The site considered here, on a phosphatidylserine/phosphatidylglycerophosphate/cardiolipin synthase family protein from Pseudomonadota, posed a problem of mixed chemistry. Its helices and loops placed nonpolar side chains among hydroxyl and charged groups, and covering such a surface meant displacing water from polar atoms that would then need new partners.

The target sequence was: MIKIASGGVGGVDALHLQNVQHVLVIVHRAFARAELAAPAAIQGAFIPVGGTFTAFSALTKIFETATSSILIVDPHADGNLLSEYALSAPENVTVMVLADQATHKPGLKPAAQHWVNQYGQSRPLQIRLAPERTLHDREIIVDDRDVWSLGQSFNALAKRSSTSLGCVDADTAKLKISAYGQMWASATPP

The starting design, a 63-residue minibinder, was: MDFEFVLRQLRRRARREGRGFIISLYRRFKDDLIEQGLEEELRRFLRFIRELYPDDDLSDLFR

The predicted pose of the binder on its target:
């Protein structure tokens, strides 16, 4: 029998603590079993031409891991970044998109407006535009900790050529987080 | 496996984002699933859509 502990102190609490410890073991085992059922890490994933399901699955898993923030760096960001991928992030995770001032796609702004109108209270979104030709890479920075590099912009992902998605090592991740954080701070709203 | 994970996420998103989003993803996934020989997964996806929208006319998904 599993019960949520509701509090209590004193000597009778030894039996209560035993029940709480049993619940914690059951919860930890269920959590571990759920993690084993999920694919391991999405690391070094190769996404073949036409691999739309593979790309969607991989990105969905990355976005769902976020607990506080996601910074998405995509110079040619389009609305599908928001409508197809970034909405996989949990509620109350702040989504930030850093795109190129000159080469982001026209669909980005309408998609951002729709997101704000429909979800803005529960799904914070910020878009900023970096000066042209200062962004060259595609990165997903989760919780200011994990960095994932993607070989192509989200709008064209695996459509014309294969691409890769990889988790960046911790030392390189710290450098990228710092660099893109500075670029974000100096970037302008659209 | 990855397919069941995707369907669980799509159920949550369908409630939030509506029928059009799910139908557009089906059309994008259809060719990929066929090319990979995953026709049973495609049938599972169609059954999932019928379960989500049992009163809708979905004949346009079959051409």
């Amino acid at each position: 029998m599993i019960k949520i502990a509701s509090g209590g102190v004193g000597g009778v609490d030894a039996l209560h603590l035993q029940n709480v410890q049993h619940v914690l073991v059951i919860v930890h085992r269920a959590f571990a079993r759920a993690e084993l059922a999920a694919p391991a890490a999405i690391q070094g994933a190769f996404i073949p031409v036409g691999g739309t399901f593979t790309a969607f699955s991989a990105l969905t898993k990355i976005f769902e891991t976020a607990t506080s923030s996601i910074l998405i760096v995509d110079p040619h960001a389009d609305g599908n970044l928001l409508s197809e991928y970034a909405l996989s992030a949990p509620e109350n995770v702040t989504v930030m998109v850093l795109a190129d001032q000159a080469t982001h796609k026209p669909g980005l702004k309408p998609a951002a407006q729709h997101w704000v109108n429909q979800y803005g209270q529960s799904r914070p979104l910020q878009i900023r535009l970096a000066p042209e030709r200062t962004l060259h890479d595609r990165e997903i920075i989760v919780d200011d900790r994990d960095v994932w590099s993607l070989g192509q912009s989200f709008n064209a992902l695996a459509k014309r050529s294969s691409t890769s998605l990889g988790c960046v090592d911790a030392d390189t991740a710290k450098l990228k987080i710092s660099a893109y954080g500075q670029m974000w701070a100096s970037a302008t709203p659209p | 496996m990855d397919f069941e994970f995707v369907l669980r996420q799509l159920r949550r998103r369908a409630r939030r984002e509506g029928r059009g989003f799910i139908i557009s993803l089906y059309r994008r996934f259809k060719d990929d699933l066929i090319e990979q020989g995953l026709e049973e997964e495609l049938r599972r996806f169609l059954r999932f859509i019928r379960e989500l929208y049992p009163d809708d006319d979905l004949s346009d998904l079959f051409r």

All structures and changes in binding came from a computational model judging predicted interfaces, and none was measured. Each mutant carried one swap in the binder and was compared with the template, the best design up to that point. The first template was the starting design, which could not be placed reliably on the target.

## Mutant 1: Q36R

Q36R introduced a positive charge into the binder's second helix, where the glutamine had no assignable partner. Compared with the template, it was predicted to reduce affinity. The mutant's placement was also uncertain, so contacts offered no explanation.

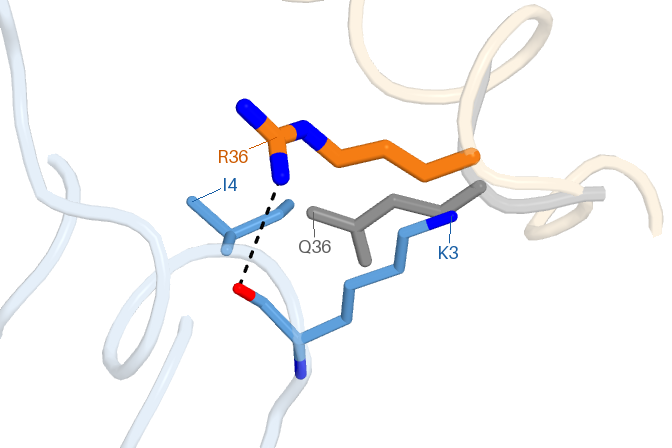
Q36R near target K3 and I4, with the old binder laid onto the new pose, the old side chain gray, the new one orange and target residues blue. Only one of the repeated predictions is pictured each time, with dashes for its possible hydrogen bonds; the text follows the consensus of the predictions, so the two can differ.

## Mutant 2: L25N

L25N exchanged a second-helix leucine, whose contacts were unknown, for a small polar amide. The computed call was weaker binding. No dependable pose emerged, although the loss of nonpolar surface or asparagine's poor fit to helices may have contributed.

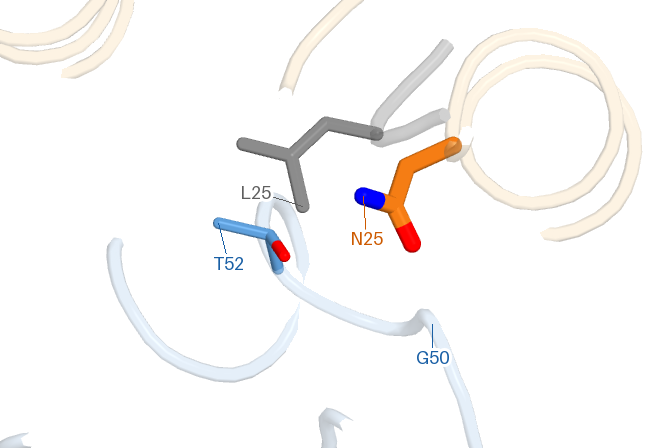
L25N near target G50 and T52, with the old binder laid onto the new pose.

## Mutant 3: I23P

I23P put proline in place of a second-helix isoleucine with no established contacts. This variant was predicted to lose affinity. Its position on the target stayed unresolved, but proline lacks a backbone amide hydrogen and plausibly disturbed the helix.

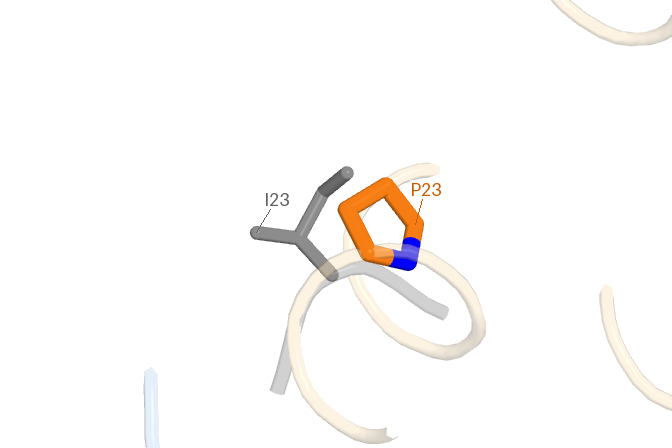
I23P, with the old binder laid onto the new pose and no target residue close enough to draw.

## Mutant 4: R28H

R28H replaced a second-helix arginine, likewise without a defined partner, with a shorter, mostly neutral ring. The swap was predicted to reduce affinity, and the starting design remained the template. The complex was too uncertain to reveal a cause.

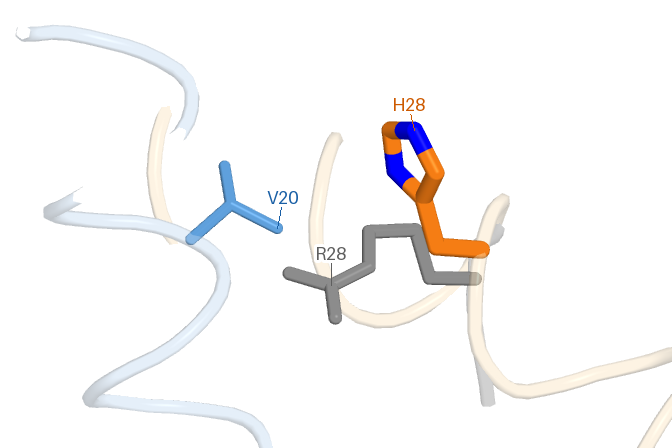
R28H near target V20, with the old binder laid onto the new pose.

## Mutant 5: L25M

L25M replaced the second-helix leucine, still without assignable contacts, with an unbranched nonpolar chain. The computed call was much stronger binding, and this mutant became the template.

The binder now took up a well-defined pose in which M25 grazed target F56. So light a contact hardly explained so large a gain. Flexible methionine may have let the helices settle against the target in a way that neither branched leucine nor polar asparagine allowed.

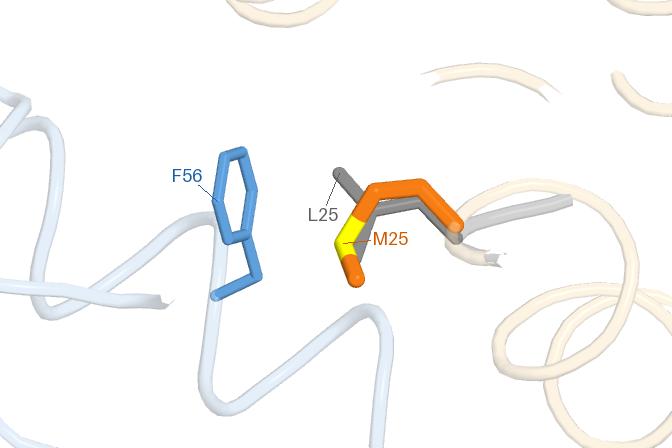
L25M beside target F56, with the old binder laid onto the new pose.

## Mutant 6: L38K

L38K altered a binder loop leucine that rested against target R33. The variant was expected to lose affinity and was set aside. The lysine found no lasting partner, binder D2 left target K61, and binder Q36 lost its hydrogen bond to target T54. Repulsion between the lysine and target R33 may have shifted the binder.

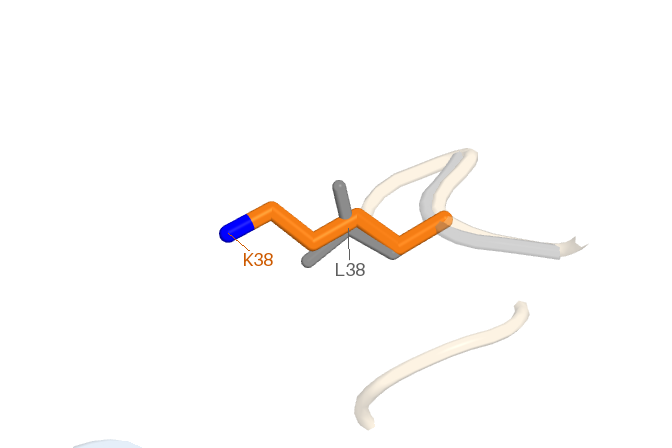
L38K, with the old binder laid onto the new pose and no target residue near enough to show.

## Mutant 7: R13Y

R13Y changed a first-helix arginine that lay against target L87 and hydrogen-bonded to target S88 and the backbone of S83 and E84. It was predicted to reduce affinity sharply. The binder no longer had a reliable pose, probably because a rigid phenol could not reproduce arginine's reach and array of hydrogen-bond donors.

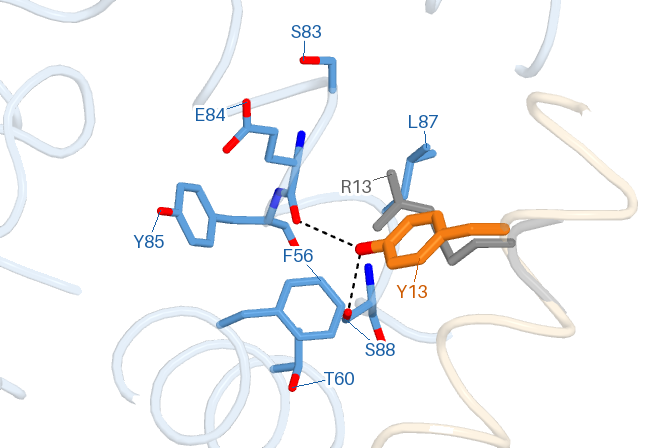
R13Y among target residues including S83, E84, L87 and S88.

## Mutant 8: L33Y

L33Y enlarged a second-helix leucine that sat against target F53. The computed call was far weaker binding. The pose became uncertain, which suggested that the space beside F53 suited a compact aliphatic group better than a bulky ring bearing a hydroxyl.

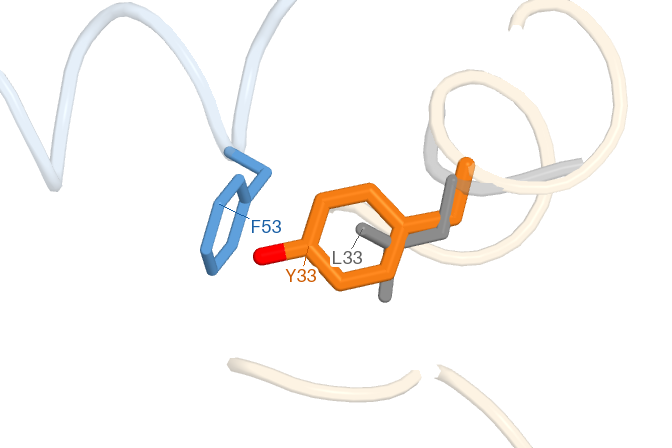
L33Y beside target F53, with the variant laid onto the earlier design's pose.

## Mutant 9: D32E

D32E lengthened a second-helix aspartate that fitted against target G50, G51 and F53 and hydrogen-bonded to the backbone of T52, F53 and T54. The variant was predicted to lose affinity.

Glutamate kept most of these contacts but lost the backbone bond to T54, and binder Q36 also released T54. A new hydrogen bond from binder R28 to target Y85 did not compensate. Since the charge was unchanged, the extra methylene probably carried the carboxylate beyond its best position.

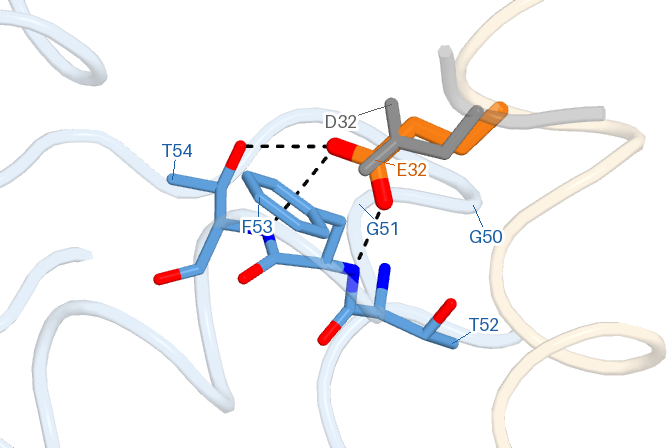
D32E against target G50, G51, T52, F53 and T54.

## Mutant 10: F29D

F29D placed an acid where a second-helix phenylalanine contacted target T52, F53 and F56. It was predicted to reduce affinity greatly. No trustworthy pose remained. The swap presumably removed a broad nonpolar contact and left a charge that was costly to bury against aromatic rings.

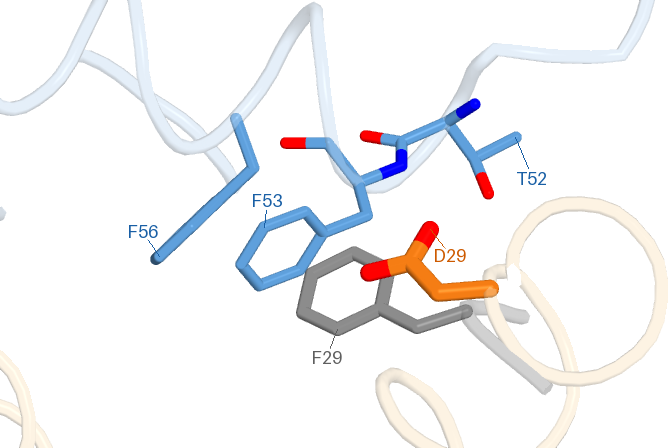
F29D near target T52, F53 and F56, with the variant laid onto the earlier design's pose.

## Mutant 11: R13L

R13L put a purely nonpolar chain in place of the first-helix arginine that engaged target S83, E84, L87 and S88. The computed call was a large loss of affinity. As with tyrosine, the binder could not be placed securely, implying that hydrophobic bulk was no substitute for a long, charged hydrogen-bond donor.

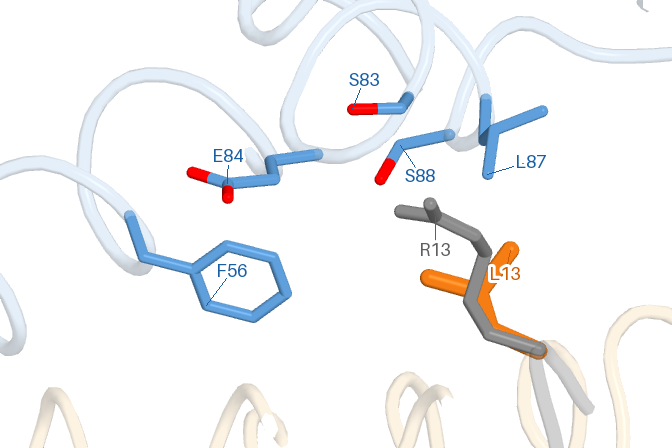
R13L among target F56, S83, E84, L87 and S88.

## Mutant 12: R12H

R12H shortened the neighbouring first-helix arginine, which formed a salt bridge with target E64. The variant was expected to lose affinity, leaving the L25M design as the template. Histidine made no persistent target contact, probably being too short and too weakly charged to maintain the ion pair.

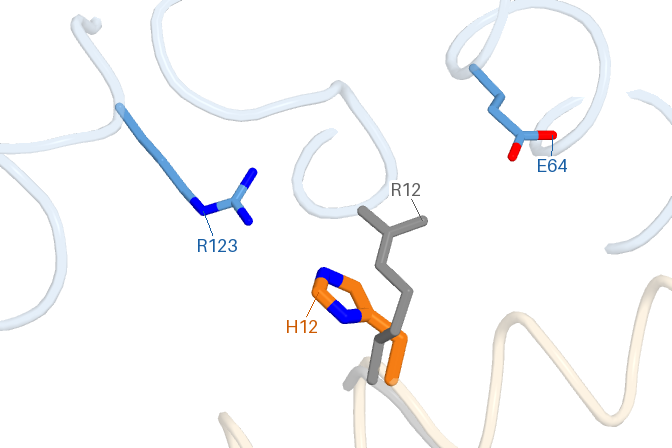
R12H near target E64 and R123.

## Mutant 13: R16D

R16D reversed a charge in the first helix. The arginine hydrogen-bonded to the backbone of target L87 and leaned on Y119 and R123, close to the latter's positive charge. The swap was predicted to enhance affinity, and L25M+R16D became the template.

D16 still touched Y119 and bonded through its own backbone to target Q118. Binder E17 gained a hydrogen bond to Y119, while binder R13 lost its bond to target S88. Relief of the repulsion with R123 probably outweighed the bonds given up.

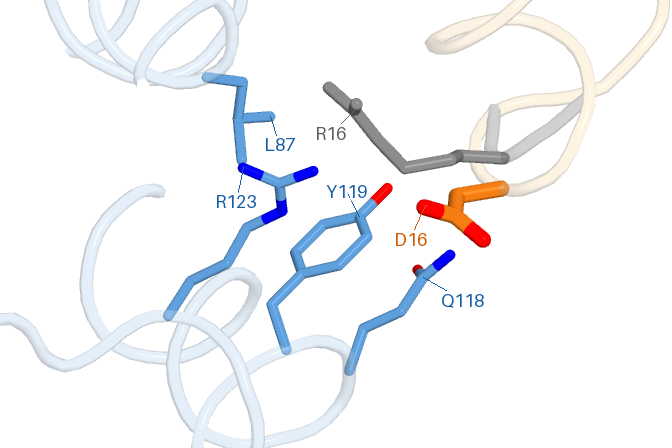
R16D among target L87, Q118, Y119 and R123.

## Mutant 14: Q36R

Q36R recurred on a template in which this second-helix glutamine hydrogen-bonded to target T54. The computed call was much weaker binding. The defined pose was lost, suggesting that a longer, charged side chain could not take over the neutral amide's role.

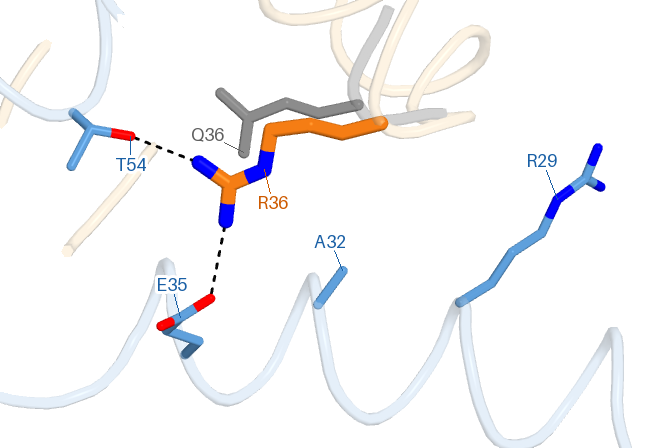
Q36R with target R29, A32, E35 and T54.

## Mutant 15: Q9I

Q9I replaced a first-helix glutamine that touched target T60 and hydrogen-bonded to E64. The variant was predicted to gain affinity, making L25M+R16D+Q9I the template.

Isoleucine lay against E64, and binder R13 recovered its bond to target S88, although binder E17 lost its bond to target Y119. The glutamine's hydrogen bond may have been worth little in competition with water, whereas isoleucine was cheaper to bury.

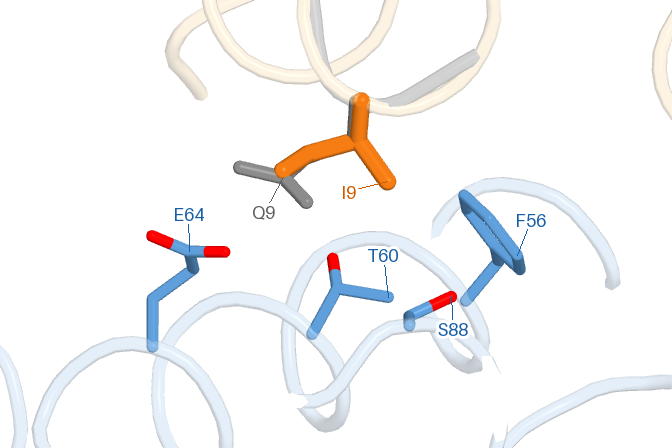
Q9I among target F56, T60, E64 and S88.

## Mutant 16: R19P

R19P introduced proline at the beginning of the second helix, where the arginine had no regular target partner. It was predicted to enhance affinity and was carried into the template.

Proline made no consistent target contact either, so the effect appeared indirect. Binder I9 moved from target E64 to F56, binder M25 settled more fully against F56, and binder E17 regained its bond to target Y119. Proline is often well tolerated at the start of a helix, and here it may have stiffened a favorable arrangement.

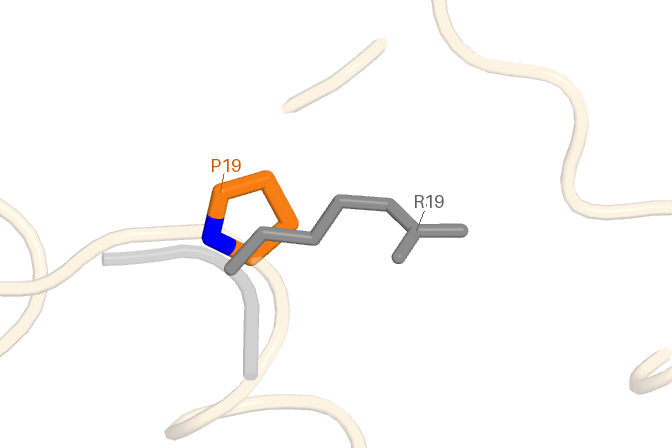
R19P, with no target residue close enough to draw.

## Mutant 17: F29L

F29L substituted a smaller nonpolar side chain for the second-helix ring that met target T52, F53 and F56. The computed call was far weaker binding, and the template was retained.

Leucine touched the same residues, but binder I9 lost contact with target F56 and binder E17 lost its bond to target Y119. Together with F29D, this suggested that the ring's size and flat shape mattered beyond its hydrophobicity, perhaps by setting the angle of the whole binder.

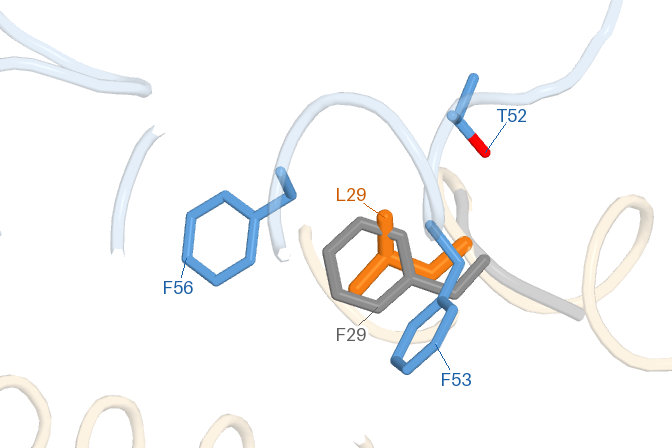
F29L against target T52, F53 and F56.

## The final design and its interface

The best design was L25M+R16D+Q9I+R19P. It was predicted to bind far better than the starting design, and its interface was modelled with confidence.

Its sequence was: MDFEFVLRILRRRARDEGPGFIISMYRRFKDDLIEQGLEEELRRFLRFIRELYPDDDLSDLFR

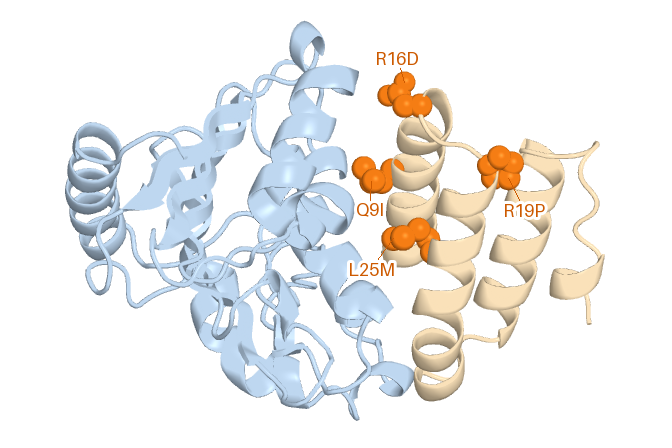
The whole final complex, with the target pale blue, the binder pale orange and the side chains that differ from the start as orange spheres.

The predictions favored a nonpolar cover over target F53 and F56, supplied by binder F3, V6, I9, L10, M25, F29 and L33. Among the side chains tried, they preferred isoleucine at 9, flexible methionine at 25, an aromatic ring at 29 and compact leucine at 33. Positions 3, 6 and 10 were never varied.

Around this core, they favored polar groups of the proper length: binder D32 against the backbone of target T52 to T54, binder Q36 beside target T54, binder R13 reaching target S83 and S88, and binder R12 paired with target E64. Aspartate was preferred to arginine at binder position 16, despite lying near target E91, and proline was preferred at 19.

The predictions argued against introducing positive charge at binder positions 36 and 38, replacing the arginines at 12, 13 or 28, placing proline at 23, or making positions 25 and 29 polar. Even the conservative swaps D32E and F29L lowered predicted affinity, indicating that this site selected for side-chain shape as well as chemical class.